Designing a nanobody against CcmA

The target is the cell shape determination protein CcmA from Bacteria division WOR-3.

Target sequence: MNKDDKIDSVIGKSTTIHGDVKVNGSIKVDGKVEGNVTSKESALIGKESTVKGNISCRSAVVGGKVQGNINAQDVIEFQSGAEMYGDVVCKGLIVEKGVFFEGNCRMSQETKESNK

Starting nanobody, numbered sequentially along the chain: EVQLQASGGGLVQAGGSLRLSCAASGSINSDYSVAWYRQSPGKERELVAKSIFPFLIYADSVKGRFTISNDAAKNTVDLQMNSLKPEDTAVYYCNAINLRGVWFAGSGDAVWGQGTQVTVSS

Predicted structure:
Amino acid sequence: MNKDDKIDSVIGKSTTIHGDVKVNGSIKVDGKVEGNVTSKESALIGKESTVKGNISCRSAVVGGKVQGNINAQDVIEFQSGAEMYGDVVCKGLIVEKGVFFEGNCRMSQETKESNK
Amino acid sequence: EVQLQASGGGLVQAGGSLRLSCAASGSINSDYSVAWYRQSPGKERELVAKSIFPFLIYADSVKGRFTISNDAAKNTVDLQMNSLKPEDTAVYYCNAINLRGVWFAGSGDAVWGQGTQVTVSS
Repeated sequence: MNKDDKIDSVIGKSTTIHGDVKVNGSIKVDGKVEGNVTSKESALIGKESTVKGNISCRSAVVGGKVQGNINAQDVIEFQSGAEMYGDVVCKGLIVEKGVFFEGNCRMSQETKESNK
Repeated sequence: EVQLQASGGGLVQAGGSLRLSCAASGSINSDYSVAWYRQSPGKERELVAKSIFPFLIYADSVKGRFTISNDAAKNTVDLQMNSLKPEDTAVYYCNAINLRGVWFAGSGDAVWGQGTQVTVSS
């Protein structure tokens, strides 16, 4: 089991970030981010949070509002009340009832990764 | 396919505690997203708590009072409910989604167990 899956960063409800956020581990966003969010692991966008920018991660759980694109290596889950404005790339998509989604979603397997 | 059964409900005084269990017929491991929902009469079913590795997600109304946890020995996902209030009165349901190999899933695709009634008297 890989211990690097711990949550490394939490952006609190009262916090607004103007700029990009890069985290090697998992990140929980409960505030606002105006910029790109990059995580090497998982990203949680809380129900009252907003991200205006692109999100790159391994997997994501979105409960809040995202205005931008999400590129995930694995699974994205949109929870009830979430709003997605933009395009999504992932391997699997879970959508709960009551999600607003405006954009395109591409669900594809990684088939071109050659291992030397 | 995994079958789920929620148990542990009952009648409790305000301020009391209950522990709910979601028992699975098959193995539940970290590849599963497991959640507790509740439904009061005349209201829509709402999320209470969700375990989706590495995150534990709680509704604002239960933060600090409820704890979701995994009991690997019993193959259950439990919900410890403390400091109960009359507004916590509802039928509580659990569900699970296998995240391994999922391509597309909606809320209608989740497996739901039978609910367990929790009644909190003032």

Every structure and outcome here comes from prediction, and none from measurement.

What does I52G, which removes a side chain from the binder's CDR2 loop, do to the design? Predicted binding is weaker. In the parent, I52 rests against target V61, whereas the mutant cannot be placed on the target with confidence. Glycine probably gives up a useful hydrophobic contact and loosens the loop. The starting design remains the parent.

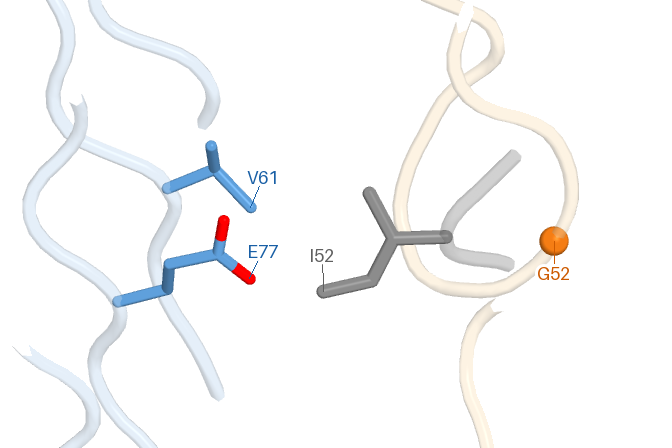
I52G overlaid on the parent's pose near target V61 and E77, with the old side chain in gray, the new residue in orange and target residues in blue. The close-ups each come from a single predicted structure, whose polar contacts are dashed; the text goes by what most predictions agree on, which may be fewer bonds.

How does the binder respond to P54R, also in CDR2? Predicted affinity rises sharply, and this mutant becomes the parent. The proline lies against target S42, while the arginine lies against target K6. Its neighbors gain contacts too: binder I52 reaches target E77, and binder F53 meets target S59 and A60. Arginine and lysine are both positive, so the benefit may come from releasing proline's constraint on the backbone and letting the loop settle.

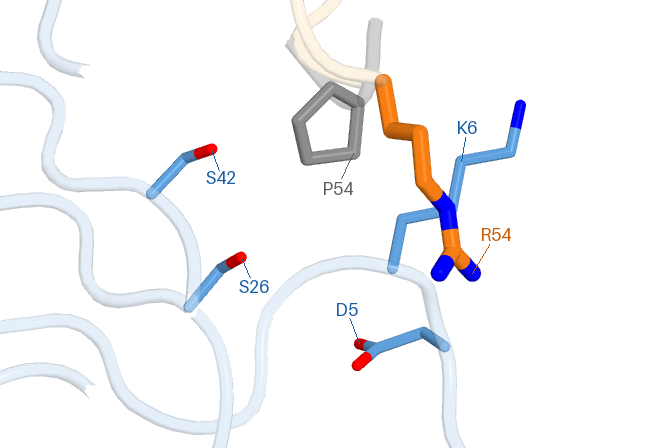
P54R with target D5, K6, S26 and S42.

What follows from I52V, which shortens a CDR2 side chain by one carbon? It is expected to hurt badly, so isoleucine stays. Valine keeps the contact with target V61 but loses the one with E77, while binder W103 picks up target Q109. The extra reach of isoleucine seems to matter, even against so similar a residue.

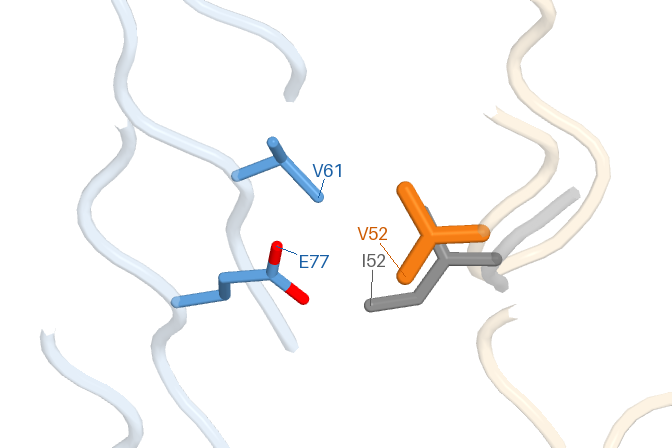
I52V with target V61 and E77.

What if F53R puts a positive charge in place of a CDR2 aromatic ring? By the model, this mutant is far less likely to bind, and it is dropped. F53 covers target S59, A60, V61 and V75, a largely nonpolar patch. The mutant has no reliable pose to inspect, but that surface plausibly offers little to compensate for burying a charge.

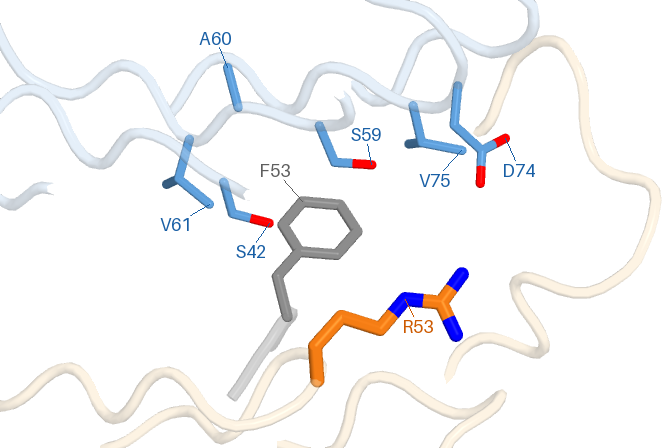
F53R overlaid on the parent's pose, with target S42, S59, A60, V61, D74 and V75.

How does I57V, farther along CDR2, compare with the parent? Predicted affinity falls, and I57 is kept. Isoleucine sits against target L44, whereas valine only grazes L44 and Q79. Binder F55 gains a contact with target I27, but this apparently does not make up for the looser fit.

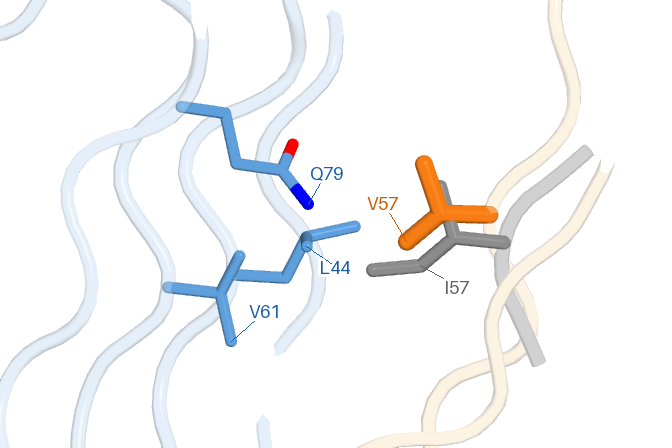
I57V with target L44, V61 and Q79.

What comes of enlarging a CDR2 ring with F53W? Predicted binding is about the same, and the parent keeps phenylalanine. Tryptophan covers the same target residues, S59, A60, V61 and V75, although binder I52 loses touch with target E77. The patch seems to accept either aromatic side chain without rewarding the extra size.

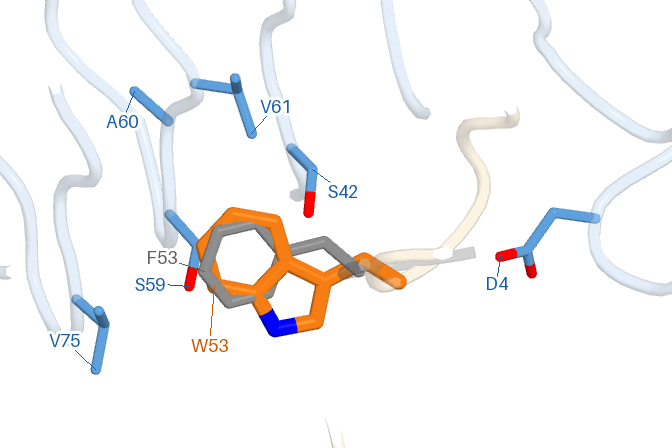
F53W with target D4, S42, S59, A60, V61 and V75.

Over in the binder's CDR3, what is the effect of I97R? The mutant is expected to be a stronger binder and takes over as parent. Arginine leans on target I94 just as isoleucine does, while binder V102 leaves target V75 and settles against I94. The arginine's hydrocarbon stem can preserve the packing. Its charge may also suit nearby target E96, though no salt bridge between them is seen.

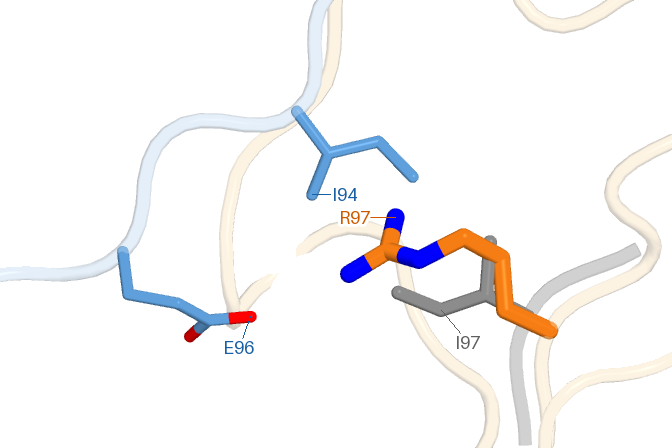
I97R with target I94 and E96.

Does adding a carbon in CDR3 through V102I change anything? Predicted affinity holds roughly level, so valine stays. Isoleucine keeps the contact with target I94 and extends to G92. There seems to be room for the larger side chain, but touching more of the target brings no clear advantage here.

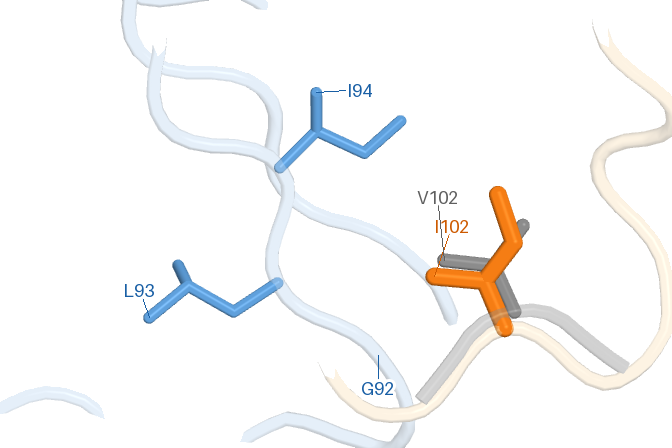
V102I with target G92, L93 and I94.

What happens when R97D reverses a charge in CDR3? Predicted binding is much weaker, and arginine is retained. The parent's R97 rests on target I94, but the mutant has no dependable docking position. Aspartate is short and poorly suited to hydrophobic packing, and it may also be repelled by target E96. Both ideas fit the better showing of isoleucine and arginine.

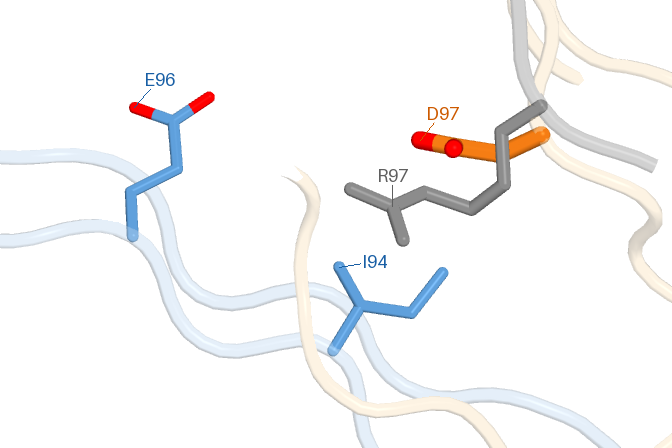
R97D with target I94 and E96.

Back in CDR2, where does I52D lead? It is expected to hurt greatly and is set aside. Isoleucine spans target V61 and E77, and with aspartate the model finds no convincing arrangement. A carboxylate would probably be ill placed between a nonpolar side chain and another acid. Like glycine and valine, it also lacks isoleucine's hydrophobic reach.

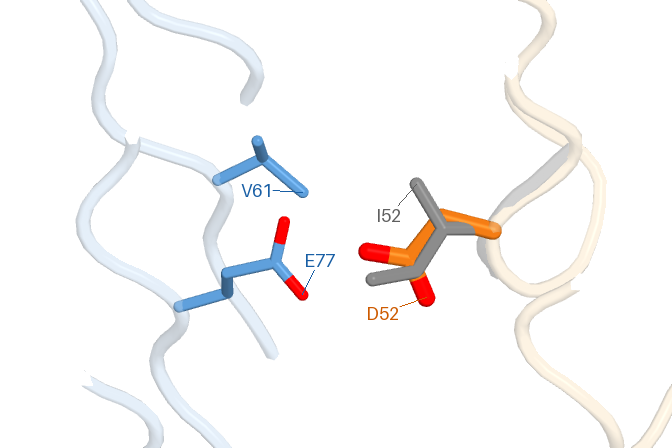
I52D overlaid on the parent's pose, with target V61 and E77.

How does F53S, a change to a small polar residue in CDR2, fare? Predicted affinity drops steeply, leaving the parent in place. The ring's packing across target S59, A60, V61 and V75 gives way to a backbone hydrogen bond with target S42. That bond appears to be a poor exchange for covering a nonpolar surface.

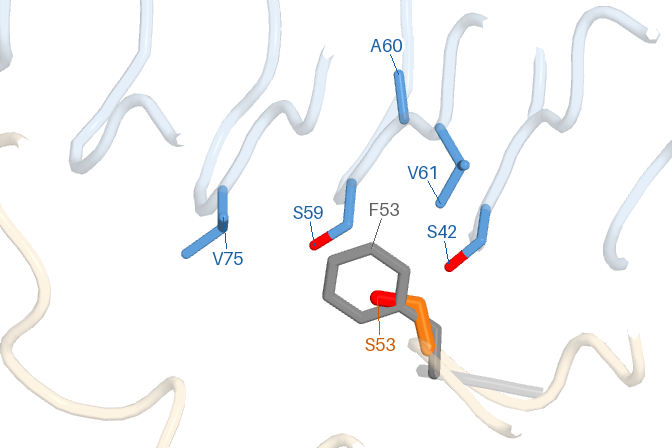
F53S with target S42, S59, A60, V61 and V75.

What about trimming a CDR2 leucine with L56G? The mutant is expected to be a weaker binder, so leucine stays. L56 only brushes target D4, and glycine makes no lasting contact with the target. So small a difference hardly explains the result, although glycine could make the loop too flexible to hold its neighbors in position.

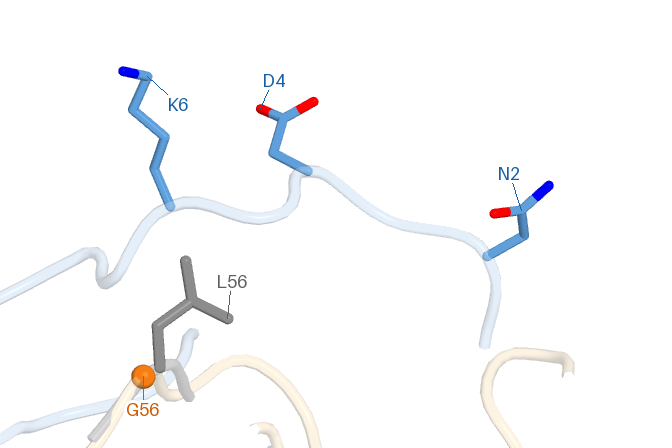
L56G with target N2, D4 and K6.

What does F53R do now that the parent carries I97R? Predicted binding is again far weaker, and the mutation is not kept. The ring that covers target S59, A60, V61 and V75 is gone, and no trustworthy pose emerges. The change in CDR3 does not seem to relieve the need for an aromatic residue here.

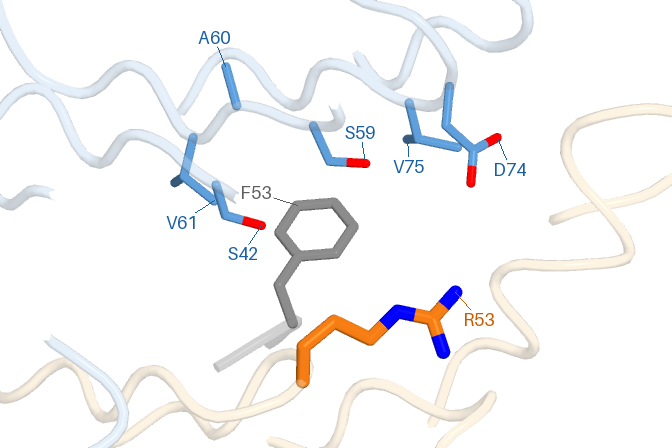
F53R overlaid on the pose of the parent carrying I97R, with target S42, S59, A60, V61, D74 and V75.

What results when W103T swaps a bulky CDR3 ring for threonine? By the model, the mutant is about as likely to bind as the parent, which keeps W103. Both residues form a backbone-to-backbone hydrogen bond with target L93. Threonine loses the contact with target M107, but binder F104 takes it up. This suggests that the backbone matters more than the side chain at this position.

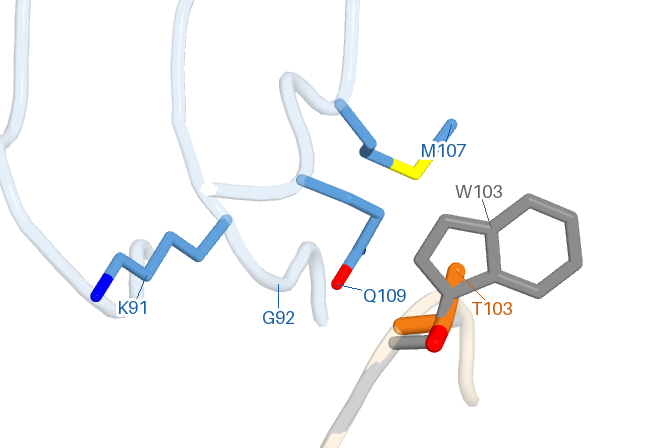
W103T with target K91, G92, M107 and Q109.

Next door in CDR3, how does V102S turn out? It is expected to be a much weaker binder and is discarded. Valine lies against target I94, whereas serine finds no stable contact and the nanobody shifts. Binder W103 now meets target V75 and G92 but loses its backbone bond to L93. Binder F104 also leaves target L93, and binder I57 leaves target L44. Since isoleucine is tolerated at 102, a hydrophobic side chain there probably keeps the loop aligned.

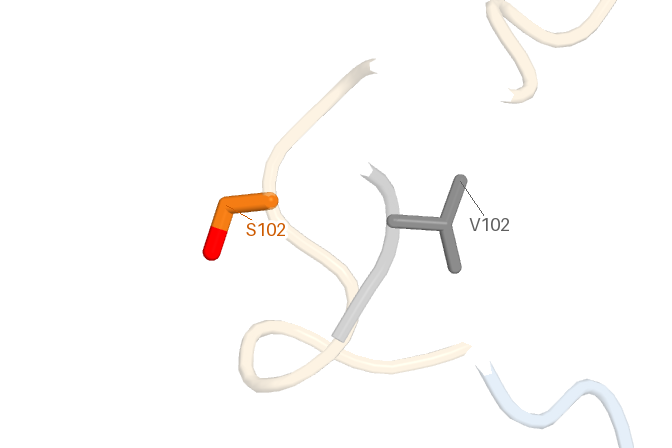
V102S with the parent overlaid on the mutant's pose and no target residue near enough to draw.

What does R54V, a change to a compact, uncharged side chain in CDR2, bring? It is expected to help, and the mutation is carried forward. In the current parent, R54 only skims target D4 and D5. Valine nestles against target D5 and K6, though binder F53 loses its contact with target V75. Position 54 evidently needs no positive charge, which supports the idea that the earlier gain comes from removing proline.

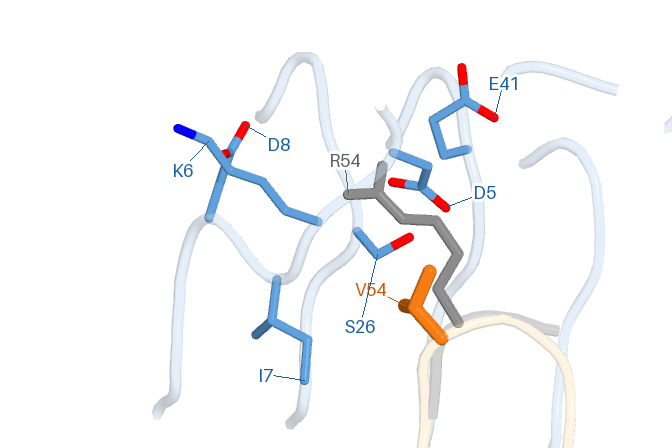
R54V with target D5, K6, I7, D8, S26 and E41.

This last mutant is the best design overall. It differs from the start by P54V and I97R, its predicted binding is far stronger, and its interface is modelled with confidence.

Final sequence: EVQLQASGGGLVQAGGSLRLSCAASGSINSDYSVAWYRQSPGKERELVAKSIFVFLIYADSVKGRFTISNDAAKNTVDLQMNSLKPEDTAVYYCNARNLRGVWFAGSGDAVWGQGTQVTVSS

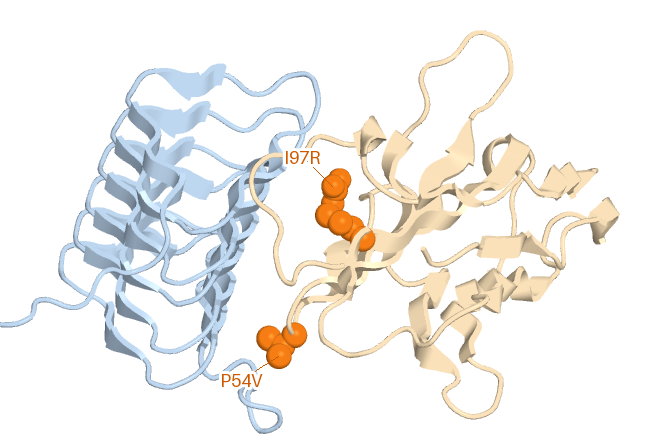
The whole final complex, with the target in pale blue, the binder in pale orange and the side chains changed by P54V and I97R as orange spheres.

The predictions favor a binder whose CDR2 lays hydrophobic side chains across CcmA's strands. That means isoleucine at 52 against target V61 and E77, an aromatic ring at 53 over target S59 and V61, and isoleucine at 57 on target L44. Valine is the preferred residue among those tried at 54, and leucine is preferred to glycine at 56.

In CDR3, the predictions favor arginine at 97 and valine or isoleucine at 102, both against target I94. Position 103 bonds through its backbone to target L93 and accepts either tryptophan or threonine.

Other modelled contacts are untested by mutation. Binder F55 sits among target I7, S26, I27, S42, A43 and L44, binder F104 rests on target L93 and M107, and binder A105 pairs with the backbone of target L93 and V95. Binder K50 forms salt bridges with target E77 and E96, and the binder's framework residue Y37 hydrogen-bonds to that same E96. Binder D60 lies near target E48, a possible source of repulsion.

The predictions argue against proline at binder position 54, glycine at 52 or 56, valine at 52 or 57, aspartate at 52 or 97, arginine or serine at 53, and serine at 102. Overall they favor keeping the target's nonpolar surface covered, and adding charge only where the side chain preserves that packing.